# Editing a minibinder against archaeal ribosomal protein uL14

The target is large ribosomal subunit protein uL14, from Archaea.

Target sequence: MGKVRKKLKVHVKTKGDLTKSLPVGAVLTCADNSGAKKLRIIAVKTMKTRKRQIMSAGVSDIAMCSVIAGNPDIKKTVVPAVIVRQRKEYLRVDGTRIKFSDNAAVVMTPEGTMKATEIRGPVAREAVQKWSSIGSAAKVVV

Starting binder sequence: ERRRRLFRFAREARRLIEDALENGADPSEALRRLRRRYGGPKERRERFFFALFDALVDRLARAPSKDEEERREILEALMAYLDAYERYLEER

Here is the predicted structure of the unmutated complex.
Amino acid sequence: MGKVRKKLKVHVKTKGDLTKSLPVGAVLTCADNSGAKKLRIIAVKTMKTRKRQIMSAGVSDIAMCSVIAGNPDIKKTVVPAVIVRQRKEYLRVDGTRIKFSDNAAVVMTPEGTMKATEIRGPVAREAVQKWSSIGSAAKVVV
Amino acid sequence: ERRRRLFRFAREARRLIEDALENGADPSEALRRLRRRYGGPKERRERFFFALFDALVDRLARAPSKDEEERREILEALMAYLDAYERYLEER
């Protein structure tokens, strides 16, 4: 008996489903070498749904964050950041499901480029696809 | 020039927020009016700044009026973001 086509059944969802699990107040690890260590989401780019606006972020989304831990020069500042890892499992268009061991982000400039030059640990493919400067700084893309 | 306009936007926005912190008024509509006056960025360069500014103003507008602590936190976050943006513009 051949193997069941597991991806087809998981593909009942339309075209991947990036679950947006990180609301305002969520704490993220800063994965770059900007000097920030911990970030807290204070606002997310609003997404309209049939019910209401979504106030949560997921991998590849940009959010406004406060730096709650880090070097003195960046601590207590407010920066844009892009999510590069999330713990919440999400579905990719090829039917695979992926999750990371932590929730992490990298600091961005207001112009949408990375502020730092290096990312520690794996970076979700979706973030690299959306943000080319993150791809340049990433060592491992998953 | 656009840079000079962005500095002016930041100063006017800061003034509205400082007045609100002092007198307890809700500056949401005044901030939205200021934002419309300066328009959305025609260029990609500033669109993330304005999108995230708008997100905080939207959060402020939705904060319960009785939750003075949440409102103050949002206003202080707006101030910090304006400070960071002005610093960014000065460095470039």

Every structure and binding change here comes from a computer prediction, with nothing measured in the lab.

## Step 1: F to L at position 49, A to P at position 77

This variant is expected to be a weaker binder than the starting design, our baseline. The binder's F49, in helix 3, only grazes target P110, and its A77, in helix 4, grazes target I42 and V78. The model cannot place the variant reliably. Proline may disrupt helix 4, but either edit could be responsible.

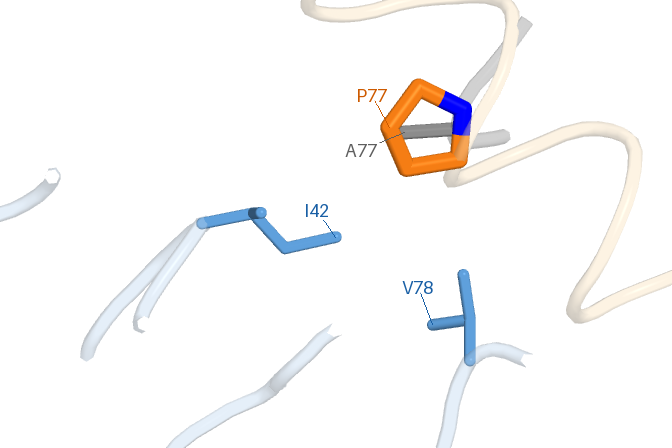
A to P at position 77 near target I42 and V78, with the variant laid onto the earlier pose (old side chain gray, new orange, target residues blue). Here and below, any dashes link polar atoms that lie close in one sampled model; the description keeps to bonds found in a majority of the models.

## Step 2: L to F at position 56

The edit is computed to be unfavorable. The binder's L56, in helix 3, rests against target I42, A43 and M64. Phenylalanine leaves the binding arrangement uncertain, perhaps because its rigid ring is too bulky for this hydrophobic patch.

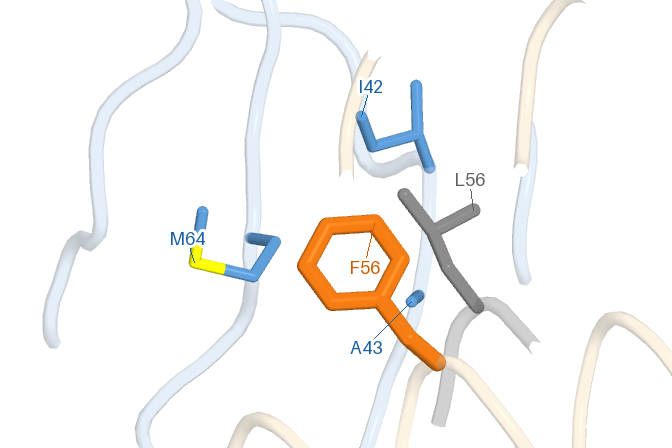
L to F at position 56, with target I42, A43 and M64.

## Step 3: F to L at position 49, L to Y at position 52

A weaker binder is expected, with no dependable pose. The binder's L52, in helix 3, lies against target A63, M64 and P80, where tyrosine may be too large. The accompanying edit at the more peripheral position 49 could also contribute.

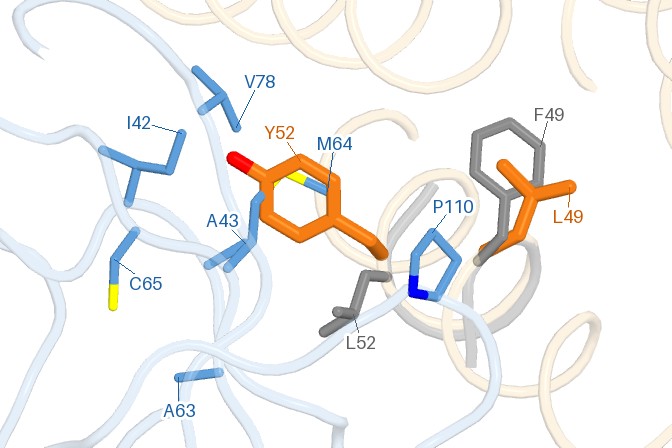
L to Y at position 52 and F to L at position 49, laid onto the earlier pose near target A63, M64 and P110.

## Step 4: A to L at position 80

This change is computed to be unfavorable. The binder's A80 brings helix 4 up against V78 on a target strand. With leucine, the model finds no convincing placement, suggesting that there is room for only a small side chain.

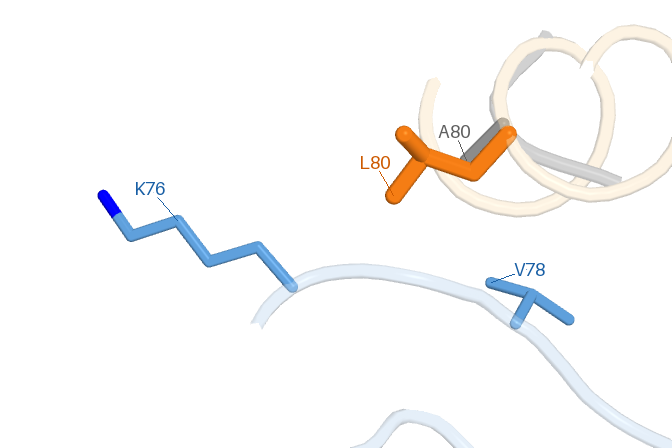
A to L at position 80, with target K76 and V78.

## Step 5: L to I at position 52

The result is expected to be a weaker binder, and its position on the target is uncertain. Isoleucine matches leucine in size but branches closer to the backbone, which may fit poorly against target A63, M64 and P80.

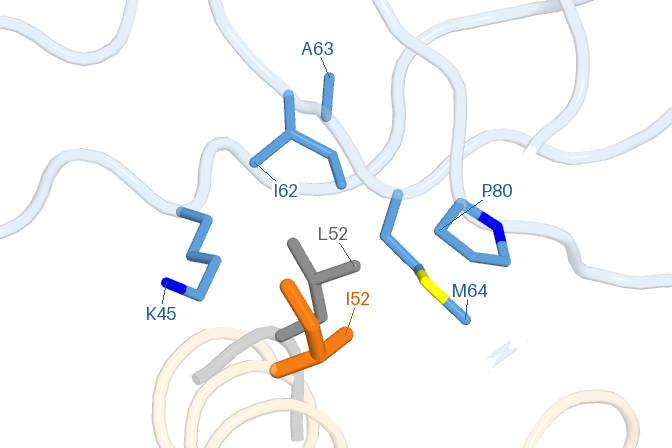
L to I at position 52, with target A63, M64 and P80.

## Step 6: L to M at position 52

Methionine is computed to be favorable, and this design becomes the baseline. The side chain trades target A63 and P80 for I62 while keeping M64, and the binder's F48 gains contact with target P80 and P110. A flexible, unbranched chain probably settles here more easily than leucine, isoleucine or tyrosine.

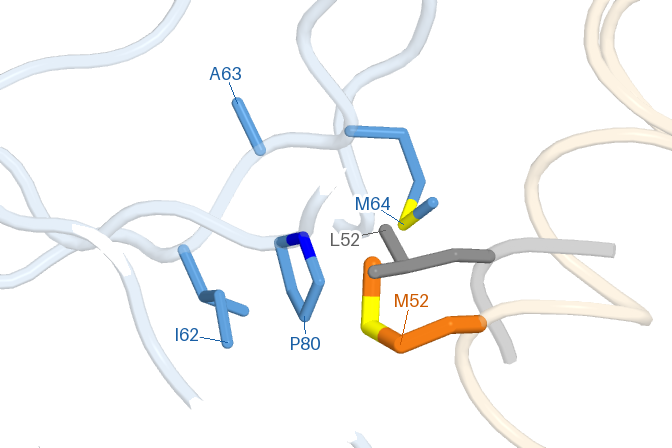
L to M at position 52, with target I62, A63, M64 and P80.

## Step 7: L to Q at position 56, A to I at position 77

The pair is computed to be strongly unfavorable and yields no trustworthy pose. Glutamine puts a polar amide where leucine met target I42, A43 and M64, while isoleucine adds bulk where alanine met target V78. Either could be costly.

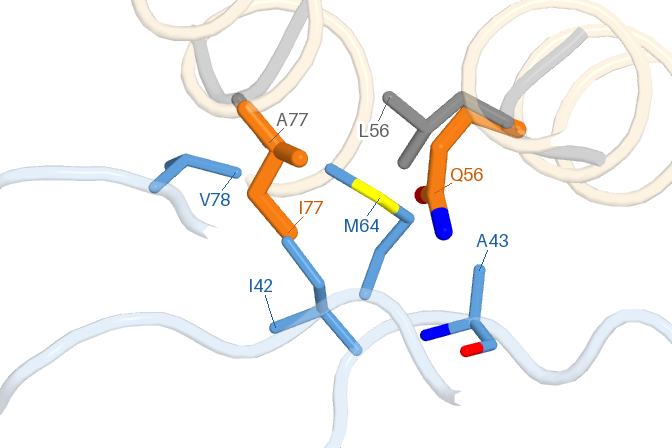
L to Q at position 56 and A to I at position 77, laid onto the earlier pose near target I42, M64 and V78.

## Step 8: A to E at position 51, A to M at position 55

This design is expected to be a much stronger binder and takes over as the baseline. Both helix 3 alanines hardly reached the target. Now the binder's E51 forms a salt bridge with target K45, and its M55 spreads across target A43, V44, K45, A63 and M64, although its L56 loses target A43. Methionine plausibly fills unused space, but the edits arrive together and share the credit.

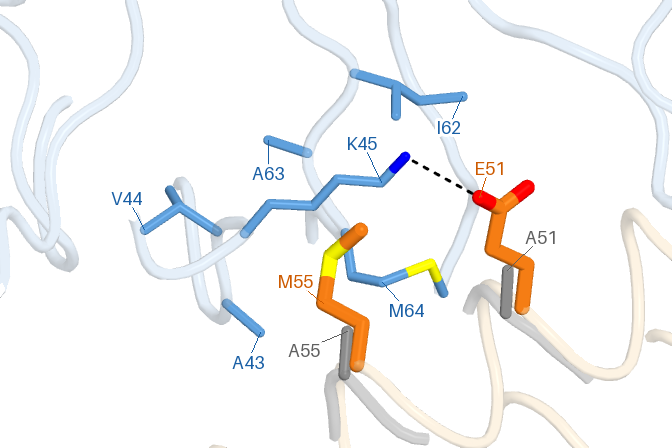
A to E at position 51 and A to M at position 55, with target A43, V44, K45 and M64.

## Step 9: Y to F at position 81

The edit is computed to be about neutral, so the baseline stays. The binder's Y81, in helix 4, touches target M64 and V78, while phenylalanine keeps only M64. The hydroxyl appears dispensable.

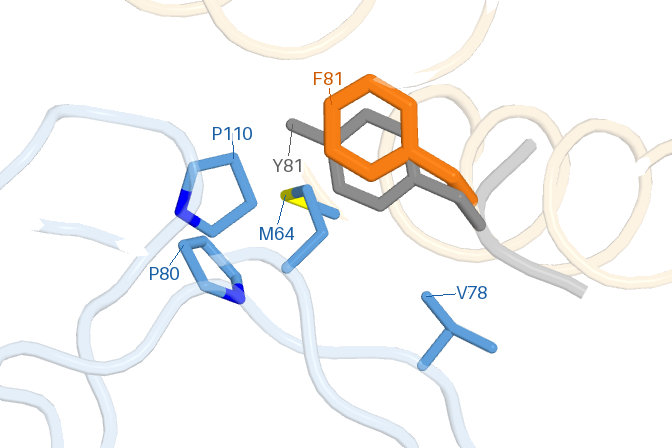
Y to F at position 81, with target M64 and V78.

## Step 10: R to K at position 59, Y to K at position 81

A much weaker binder is expected. In helix 3, the binder's R59 touches target V24 and A43 and hydrogen-bonds to the backbone of target I42; lysine retains only A43. The binder's K81 still meets target M64 and hydrogen-bonds to the target's V78 backbone, but binder M52, M55 and L56 each lose some packing. Replacing a ring with a charge beside this hydrophobic surface may hurt, though neither edit is isolated.

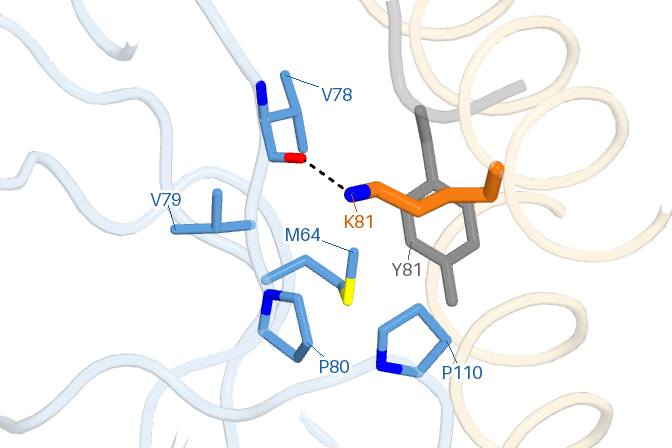
Y to K at position 81, with target M64, V78 and P80.

## Step 11: R to Y at position 45, A to I at position 77

Together these are computed to be strongly unfavorable, and the model cannot settle on a pose. Tyrosine cannot reproduce the salt bridge from the binder's R45, in helix 3, to target E111. Isoleucine at position 77 also featured in step 7, so crowding near target I42 and V78 is another possible cause.

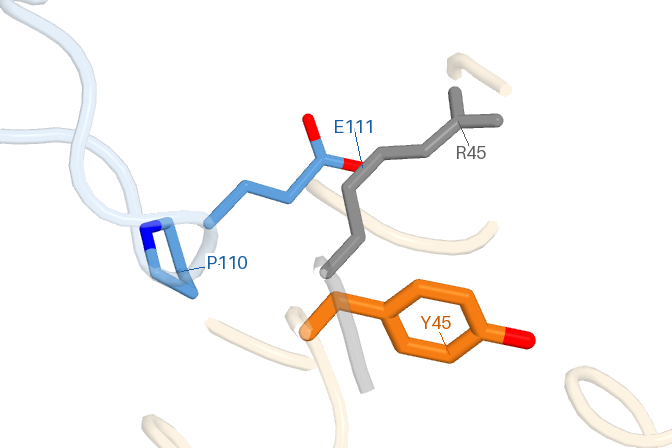
R to Y at position 45, with target P110 and E111.

## Step 12: F to W at position 48, Y to F at position 85

The variant is expected to be a far weaker binder. In helix 3, the binder's F48 nestles among target I62, P80, P110, E111, G112 and W131, and tryptophan loses both prolines. Position 85, in helix 4, touches target P110 with either ring. The contacts point toward an oversized tryptophan, without clearing the other edit.

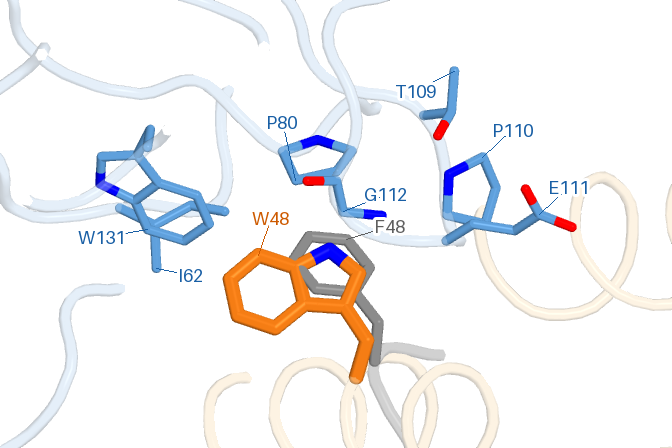
F to W at position 48, with target I62, P80, P110 and W131.

## Step 13: R to Q at position 59

This is expected to be about as strong a binder as the baseline, which stands. Glutamine keeps target A43, drops V24, and moves the backbone hydrogen bond from I42 to V44. The binder's R62 also gains a hydrogen bond to target T46. Position 59 apparently does not need a positive charge.

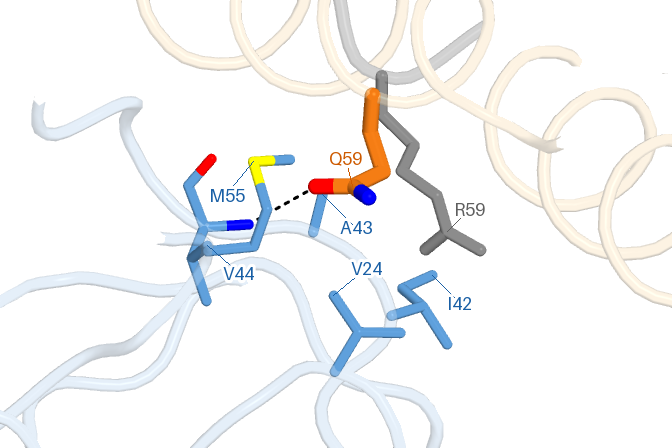
R to Q at position 59, with target V24, I42, A43 and V44.

## Step 14: R to K at position 45, Y to A at position 88

The combination is computed to be roughly neutral and is not kept. Lysine still touches target E111, without the salt bridge. Alanine, in helix 4, gives up tyrosine's packing against target P110 and E111 and its hydrogen bond to E111. These interactions may be expendable, or offset by gains such as binder Y81 meeting target P80.

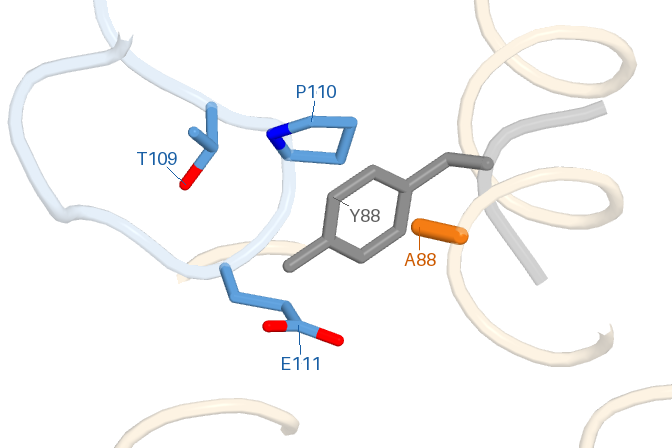
Y to A at position 88, with target T109, P110 and E111.

## Step 15: Y to D at position 81, Y to L at position 88

These edits are computed to be unfavorable. Aspartate loses hold of target M64 and V78, leucine keeps only packing against target E111, and binder L56, A80 and Y85 lose contacts too. Since position 88 tolerated alanine in step 14, the lost ring at position 81 is the likelier cause.

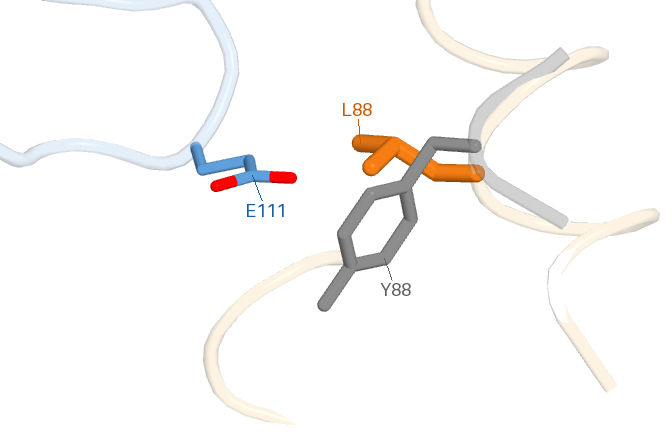
Y to L at position 88 beside target E111, with the old binder laid onto the new pose.

## Step 16: F to L at position 48, R to E at position 59

A weaker binder is expected here. Leucine reaches only target I62 and P110, probably underfilling phenylalanine's site. Glutamate keeps target A43 but cannot donate a hydrogen bond to the backbone. Both losses could matter.

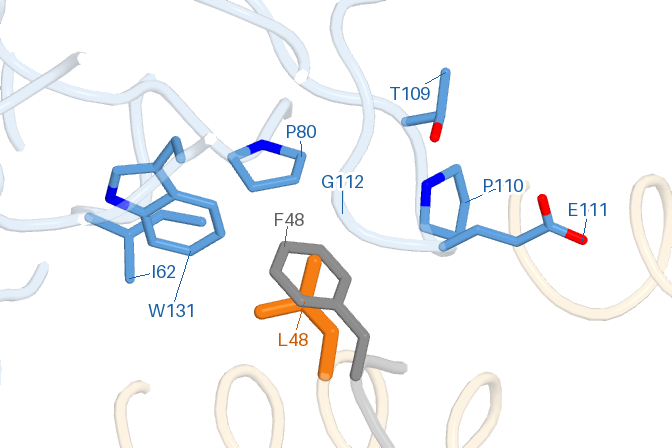
F to L at position 48, with target I62, P80, P110 and W131.

## Step 17: E to D at position 51

The shorter acid is computed to be about neutral, so glutamate stays. Aspartate loses the salt bridge to target K45 and makes no lasting contact. That suggests methionine at position 55 supplied most of the predicted gain in step 8.

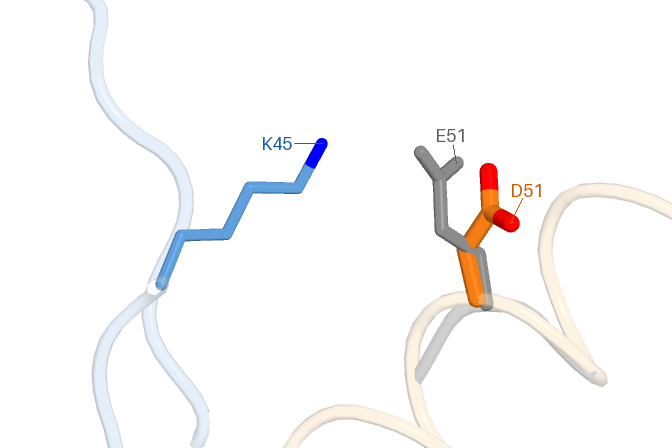
E to D at position 51, with target K45.

## Step 18: A to S at position 80, A to G at position 84

This variant is expected to be a stronger binder and becomes the baseline. Serine stays small, keeps touching target V78 and adds a hydrogen bond to its backbone. Glycine, also in helix 4, drops alanine's faint contact with that residue. The binder's R62 hydrogen-bonds to target T46, as it did in the neutral step 13. Serine's bond is a plausible explanation, but neither edit is tested alone.

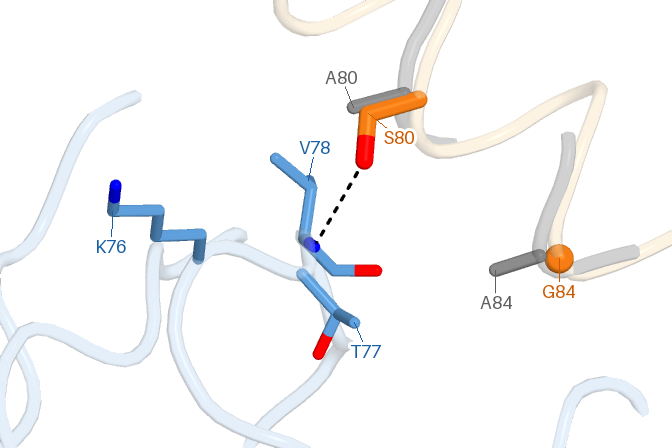
A to S at position 80 and A to G at position 84, with target K76, T77 and V78.

## The best design and what the target wants

The best design comes from step 18 and carries the edits from steps 6, 8 and 18. It is expected to be a much stronger binder than the start, and its interface is confidently modelled.

Final binder sequence: ERRRRLFRFAREARRLIEDALENGADPSEALRRLRRRYGGPKERRERFFFEMFDMLVDRLARAPSKDEEERREILEALMSYLDGYERYLEER

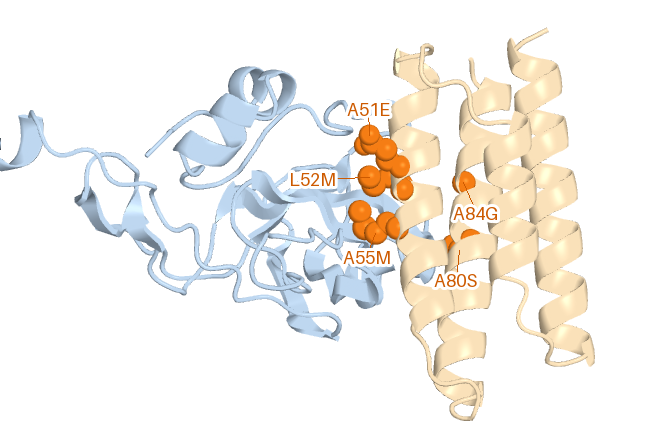
The final complex, with the target pale blue, the binder pale orange and side chains that differ from the start as orange spheres.

The predictions favor a closely fitted hydrophobic face on helix 3. That means phenylalanine at binder position 48, between target I62, P110 and W131, with flexible methionines at 52 and 55 and leucine at 56 gathered around target M64.

On helix 4, they favor an aromatic ring at position 81 against target M64, and small residues near target V78: alanine at 77, serine at 80 and glycine at 84. Binder Y85 covers target P110.

The polar edge looks more forgiving. Arginine or glutamine at binder position 59 can hydrogen-bond to the target backbone, and the bonds from positions 45, 51 and 88 can be lost at little predicted cost.

The predictions argue against isoleucine at 52, phenylalanine at 56 and leucine at 80. On the less certain evidence of paired edits, they also discourage resizing F48, tyrosine at 52, a polar residue at 56, proline or isoleucine at 77, and a charge at 81.